A phenylalanine on a loop was the most distinctive residue of this site, with both antibody chains gathered around it. It belonged to the target, a Vibrio transcription elongation factor GreA/GreB C-terminal domain-containing protein. All structures and binding changes were computed, and none was confirmed by measurement.

Target sequence: MEDIYPYENFDIKRRANIGDRVKFFDEERNKSYQIILVSNKKSNPNDGLISIYSYLGSSIFRLSENDNFELYIFGEKRKYKIKNISHEKTINNKR

Starting antibody Fv, heavy and light chains: VH: QVQLVQSGAEVKKPGSSVKVSCKASGGTSSSPYVHWVRQAPGQGLEWMGIIDTDDGYTYYNQRFKGRVTITADESTSTAYMELSSLRSEDTAVYYCARDNSLLYFLPGMSVWGQGTLVTVSS VL: DIVMTQTPLSLSVTPGQPASISCRSSQSLQYGNANALLHWYLQKPGQSPQLLIYEDSSRASGVPDRFSGSGSGTDFTLKISRVEAEDVGVYYCMQNQEYPPTFGQGTKLEIK

This is the structural model for those sequences.
């Protein structure tokens, strides 16, 4: 009964940062995407490792779940929604 | 890694049309965007247009709008560029290009076809 | 359209020496804090163009680290720290911040 809760909810607005896996969605085109945010030095787009300084990464950096973002690419504005942000590594070492 | 293989060289008369094909093979995770770029002999690169092969969206360089039609056939993984009302100055090598990335927001032209020479002569 | 102007249009370089190619855009290629949407391609003799540098300074896969890109705003530079024979060809900058994408006129690099 008690292993459910709102839980980390009071700090529930996780904001996308280096080390996070971010899933986002283009509803108009019904396409889902997943990336991992990294520093410039670790960028490897073919493996989904996207720098926070890239066009895509900077547009996602510091957004929260359910936030929208827009890219102007290929001659048009494209709108996306953040669906999930999770840390690739465990953030907390328990004390 | 995706590879792009284009149709062979063509010799055309002024006023006619040419349709160049670009077939993708060997890759399963690539951008749906196909760009077309041309290069006249001894000259630089000129971007012509793009197609989104998922939904058919196209955008053309205004210099070619009205003469360029870009299409795609998803069942054959092939994109096409048709240039109509050919003139001698349309003599060029025509390239297709796409991204090799799962995330198609990159520069958009990281993988290129071998090029197709189209010669327009009277 | 954004006009991209390259200088010089031709370089002749002794092997092992550095080379530098400049690209200037007719308007800023900066969008907020992101890297500029400015890219560099090499077309070796008889070949299709190949991507060298994307988004100002990021090397494409397999590109040696003697190639580096830098710049901001309207002024961008491609540097080759030590030119090798295989670097011969024509170098193009390209922007895709505004459509249509546009290329510089090219810089031909030759070995002395």

Numbering ran sequentially along each chain. Each design was built on the baseline, the best design up to that point.

Carrying light-chain Asn33Tyr, the binder was predicted to be about the same as the starting baseline. In CDR-L1, the asparagine had only grazed target Tyr53, while the larger ring reached target Ser58 on a helix. That contact brought no evident benefit, and the swap was not kept.

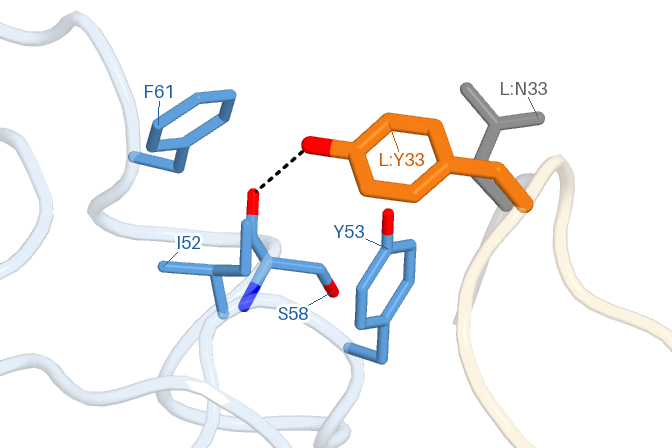
Light-chain Asn33Tyr is shown with the old side chain gray, the new one orange and target residues, including Tyr53 and Ser58, blue. Each close-up shows one of several predicted models, with close polar atoms joined by dashes; the text follows the consensus of the predictions, so the two can differ.

With heavy-chain Ser101Leu and Leu106Phe, the design was expected to bind much as before. Both CDR-H3 positions had been at the edge of contact. Now the leucine rested on target Pro45 and Asn46, and the phenylalanine on target Ile50. Extra hydrophobic packing apparently offered no net gain, so the baseline stood.

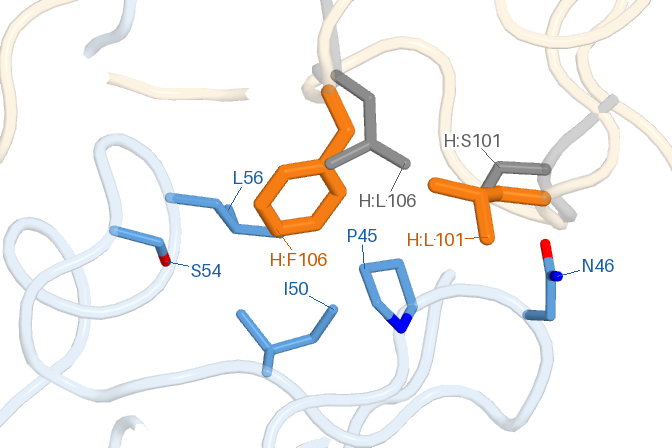
Heavy-chain Ser101Leu and Leu106Phe are shown with target Pro45, Asn46 and Ile50.

There was reason to expect that heavy-chain Tyr57Trp with light-chain Asn33Arg made binding weaker. In CDR-H2, Tyr57 had hydrogen-bonded to the backbone of target Phe74 and lain against target Glu76. Tryptophan, lacking the hydroxyl, merely leaned on Phe74, and heavy-chain Tyr59 lost contact with target Gly75. The arginine found no lasting partner. Disturbed loop contacts were a plausible cause, and neither swap was kept.

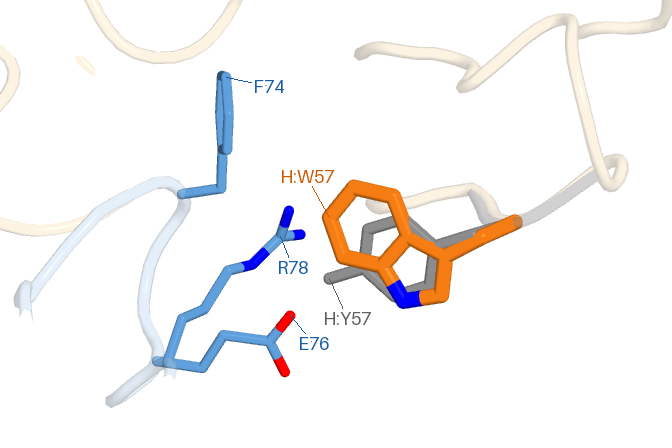
Heavy-chain Tyr57Trp is shown near target Phe74, Glu76 and Arg78, with the old binder laid onto the new pose.

Carrying heavy-chain Tyr59Asp and light-chain Glu55Met, the design was predicted to be a far weaker binder and was dropped. Tyr59 had covered target Gly75, while Glu55 in CDR-L2 had touched target Ser54 and hydrogen-bonded to the backbone of target Tyr55. The new complex could not be modelled reliably, so the loss of a flat ring and a hydrogen-bond acceptor was only a possible explanation.

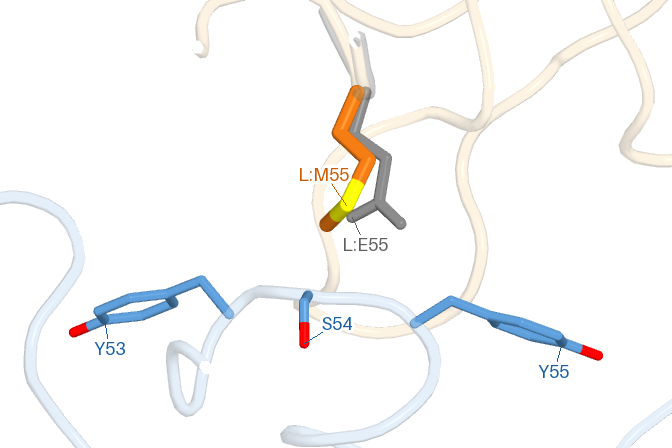
Light-chain Glu55Met is laid onto the baseline pose beside target Tyr53, Ser54 and Tyr55.

With heavy-chain Tyr59Ser and Leu106Asp, the binder was expected to bind less avidly, and the baseline stayed. Serine removed the ring over target Gly75, and aspartate put a charge where leucine had brushed target Pro45. Either could have been costly, but no dependable pose emerged.

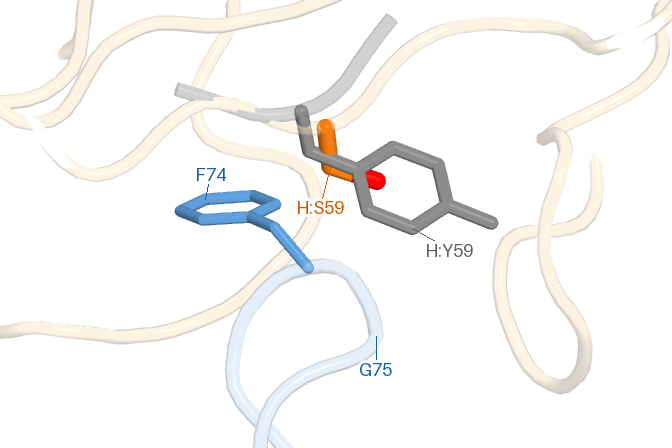
Heavy-chain Tyr59Ser is shown with target Phe74 and Gly75.

Heavy-chain Phe105Val with light-chain Tyr99Phe gave reason to expect weaker binding, and both were discarded. Phe105 had reached from CDR-H3 into a hydrophobic patch formed by target Phe24, Tyr33, Leu56, Leu71, Ile73 and Tyr80. Tyr99 in CDR-L3 had rested on target Phe74 and Gly75. Valine was probably too short to fill the patch, although the pose was uncertain and the lost tyrosine hydroxyl might also have mattered.

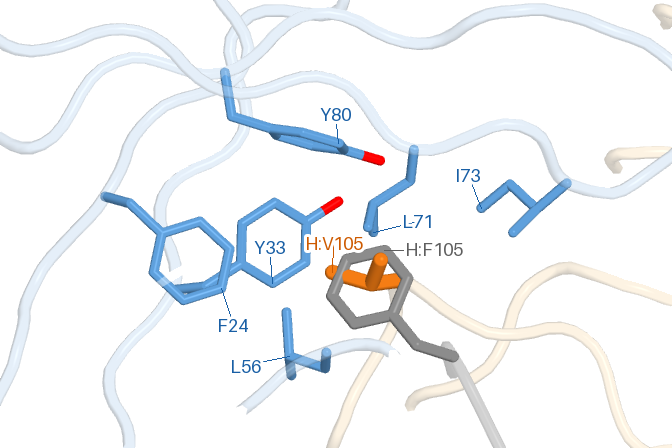
Heavy-chain Phe105Val is laid onto the baseline pose among target Phe24, Tyr33, Leu56, Leu71, Ile73 and Tyr80.

Carrying heavy-chain Leu106Lys and light-chain Leu37Tyr, the design was computed to be a far weaker binder and was set aside. Leu106 had lain just within reach of target Pro45, and Leu37 in CDR-L1 against target Tyr55. A charge near nonpolar surface or crowding by the larger ring might have been responsible, but there was no trustworthy structure to consult.

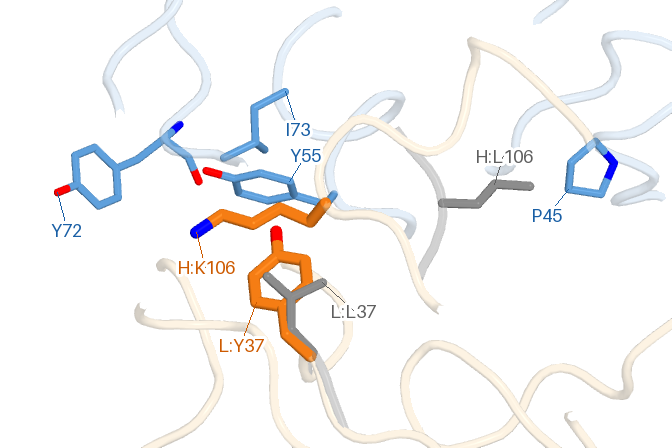
Heavy-chain Leu106Lys and light-chain Leu37Tyr are laid onto the baseline pose near target Pro45, Tyr55, Tyr72 and Ile73.

With heavy-chain Tyr33Lys and Tyr104Gly, the binder was predicted to bind more avidly and became the baseline. In CDR-H1, lysine kept the contact with target Phe74 but replaced a hydrogen bond to target Arg78 with a nearby like charge, normally a liability. Glycine gave up CDR-H3 packing against target Tyr33, which heavy-chain Leu103 took over. Heavy-chain Ser101 also settled onto target Pro45, and light-chain framework Tyr54 hydrogen-bonded to target Ser43. Shedding a bulky ring may have let the loop sit better, though neither swap was tested alone.

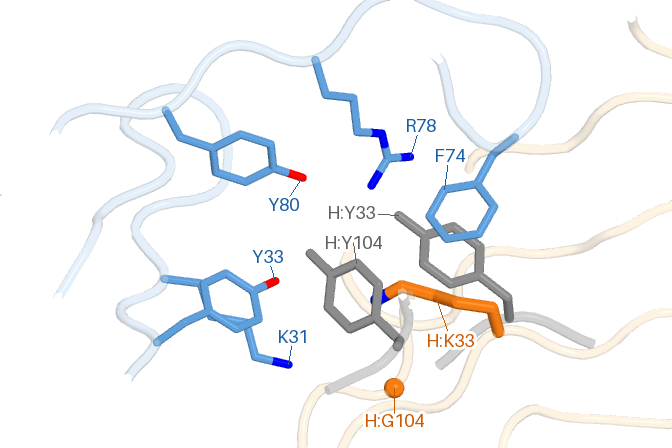
Heavy-chain Tyr33Lys and Tyr104Gly are shown with target Tyr33, Phe74 and Arg78.

There was reason to expect that heavy-chain Ser31Tyr made binding far weaker, so serine stayed. This CDR-H1 residue had scarcely met target Lys31. The ring may have lacked room, but without a credible pose the contacts left the loss unexplained.

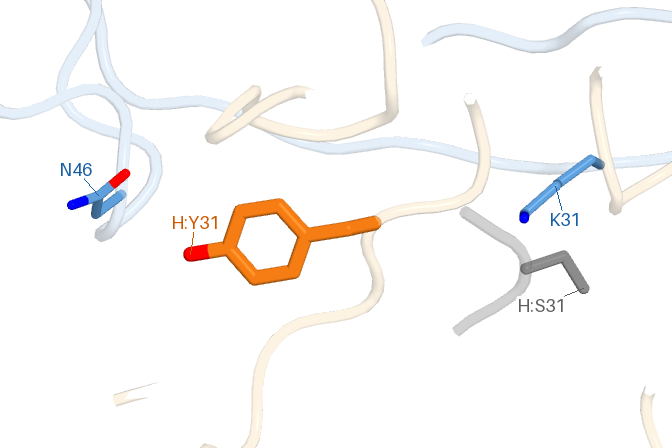
Heavy-chain Ser31Tyr is laid onto the baseline pose near target Lys31 and Asn46.

Carrying heavy-chain Tyr57Arg and Leu102Tyr, the design was predicted to be a far weaker binder and was not kept. Arginine formed a salt bridge with target Glu76, and tyrosine lay along target Asn46, Asp47 and Gly48, which leucine had only skimmed. However, position 57 lost its hydrogen bond to target Phe74, and heavy-chain Ser101 lost one to target Asn46. Heavy-chain Tyr59 shifted from target Gly75 to Glu76, and heavy-chain Phe105 from target Phe74 to Tyr80. The additions seemingly could not repay the disruption around Phe74.

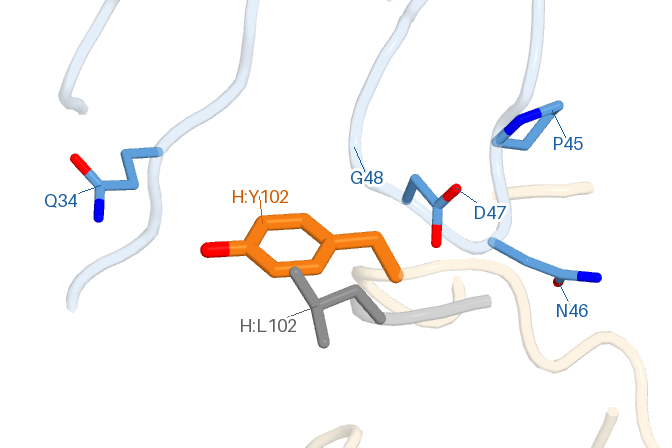
Heavy-chain Leu102Tyr is shown with target Asn46, Asp47 and Gly48.

With heavy-chain Asn100Arg and light-chain Tyr31Arg, the binder was expected to bind more avidly, and both swaps entered the baseline. Each arginine kept its predecessor's partner: target Asn46 for the CDR-H3 residue and target Tyr55 for the CDR-L1 residue. Arginine's flat, charged end can pair well with an aromatic ring, but the unchanged contacts did not account for the gain.

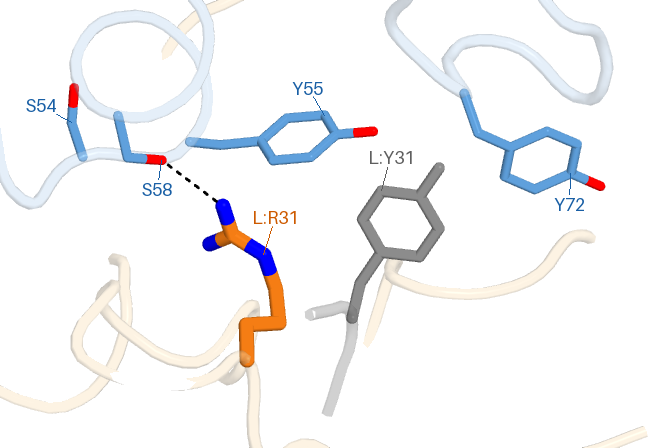
Light-chain Tyr31Arg is shown with target Ser54, Tyr55, Ser58 and Tyr72.

Heavy-chain Ile50Val and Asp52Phe gave reason to expect far weaker binding, and neither was kept. In CDR-H2, Ile50 had pressed against target Phe74, and Asp52 had formed salt bridges with target Arg29 and Arg78. Replacing that negative charge with a bulky ring was plausibly costly, as was shortening the isoleucine, but the pose was too uncertain to tell.

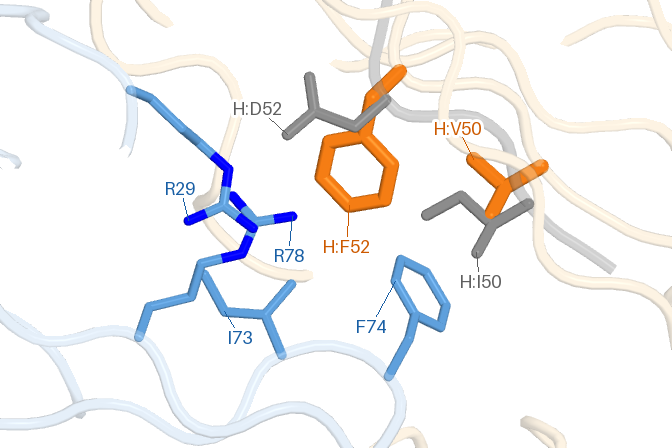
Heavy-chain Ile50Val and Asp52Phe are shown with target Arg29, Phe74 and Arg78.

Carrying light-chain Arg31Tyr, the design was predicted to be a far weaker binder. Both side chains lay against target Tyr55, so the contacts offered no explanation. This single swap did indicate that the arginine mattered in this background, and it was retained.

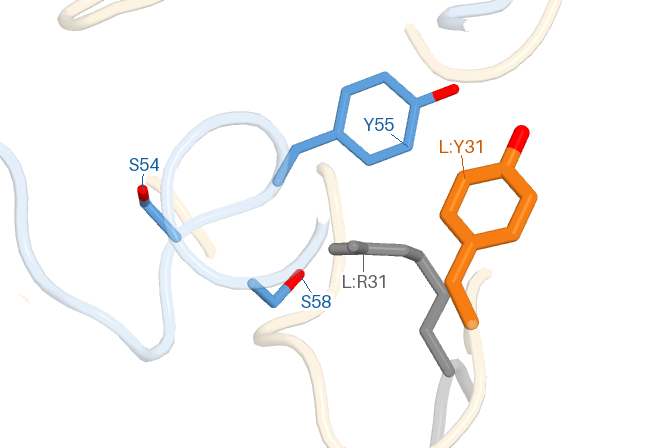
Light-chain Arg31Tyr is shown with target Ser54, Tyr55 and Ser58.

With light-chain Gln97Arg, the binder was expected to bind more avidly and became the baseline. This CDR-L3 position only grazed target Tyr72 before and after, but light-chain Arg31 now rested on that ring as well. The benefit may therefore have been indirect.

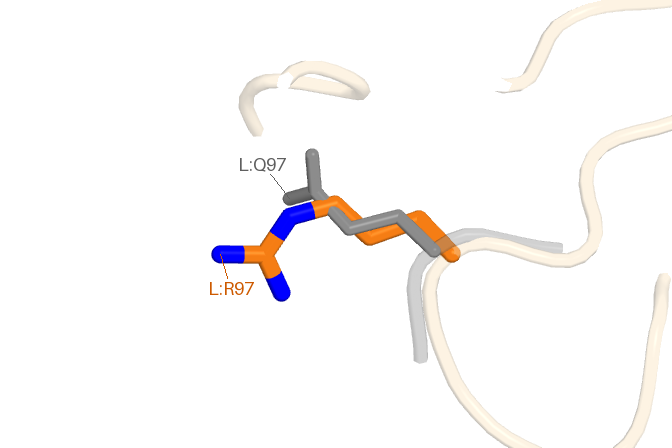
Light-chain Gln97Arg is shown with no target residue close enough to be drawn.

There was reason to expect that heavy-chain Ser30Trp with light-chain Glu55Met made binding far weaker, and both were dropped. Neither side chain at position 30 held a target contact. Methionine still touched target Ser54 but lost the hydrogen bond to the target Tyr55 backbone. Light-chain Asn35 also lost packing and a hydrogen bond with target Tyr53, and heavy-chain Phe105 left target Phe74. Both designs with this methionine fared badly, suggesting that the glutamate was an anchor, though it was never changed alone.

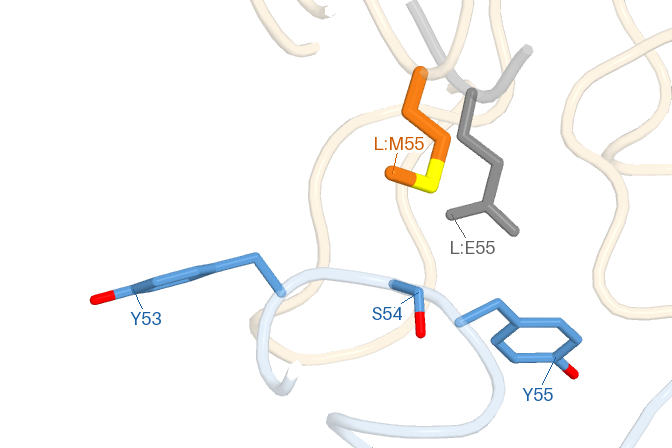
Light-chain Glu55Met is shown with target Tyr53, Ser54 and Tyr55.

Carrying light-chain Arg31Tyr, now alongside light-chain Arg97, the design was predicted to bind about as well as the baseline, which stood. Either side chain lay against target Tyr55 and Tyr72. The swap that had been costly was now neutral, perhaps because tyrosine also reached the second ring.

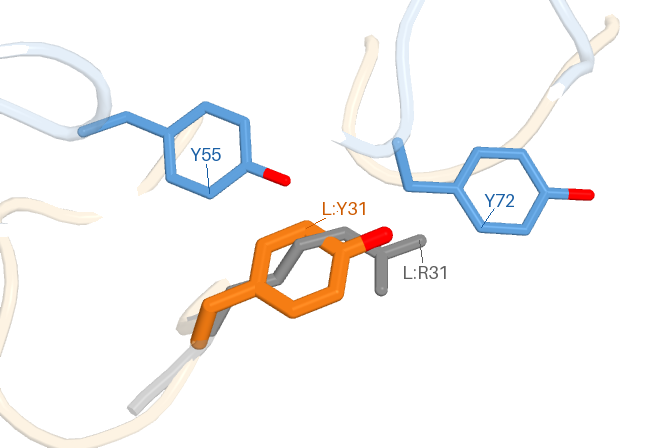
Light-chain Arg31Tyr is shown with target Tyr55 and Tyr72.

The best design carried heavy-chain Tyr33Lys, Asn100Arg and Tyr104Gly with light-chain Tyr31Arg and Gln97Arg. It was predicted to bind far better than the start, through a confidently modelled interface.

Final sequence: VH: QVQLVQSGAEVKKPGSSVKVSCKASGGTSSSPKVHWVRQAPGQGLEWMGIIDTDDGYTYYNQRFKGRVTITADESTSTAYMELSSLRSEDTAVYYCARDRSLLGFLPGMSVWGQGTLVTVSS VL: DIVMTQTPLSLSVTPGQPASISCRSSQSLQRGNANALLHWYLQKPGQSPQLLIYEDSSRASGVPDRFSGSGSGTDFTLKISRVEAEDVGVYYCMQNREYPPTFGQGTKLEIK

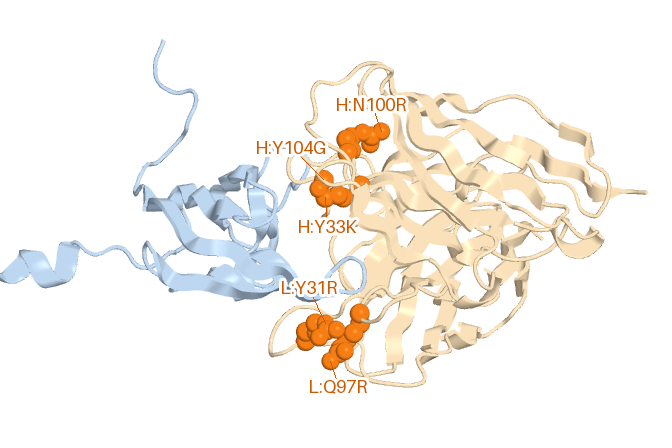
The whole final complex is shown with the target pale blue, the binder pale orange and side chains that differ from the start as orange spheres.

The predictions favored hydrophobic heavy-chain Leu103 and Phe105 on the patch around target Leu56, with glycine between them and lysine at heavy-chain 33, a pair tested only together. They favored surrounding target Phe74 and Gly75 with heavy-chain Ile50, Tyr57 and Tyr59 and light-chain Tyr99. Heavy-chain aspartates at 52, 54 and 55 suited the positive cluster of target Arg29, Lys31 and Arg78, while light-chain Asn35 and Glu55 supplied hydrogen bonds to the backbone of target Tyr53 and Tyr55. Arginine was favored at light-chain 97, and with it either arginine or tyrosine served at light-chain 31. The things to avoid, judged mostly from paired swaps, were removing those rings and acids, charging heavy-chain 106, and adding bulk at heavy-chain 31 or light-chain 37.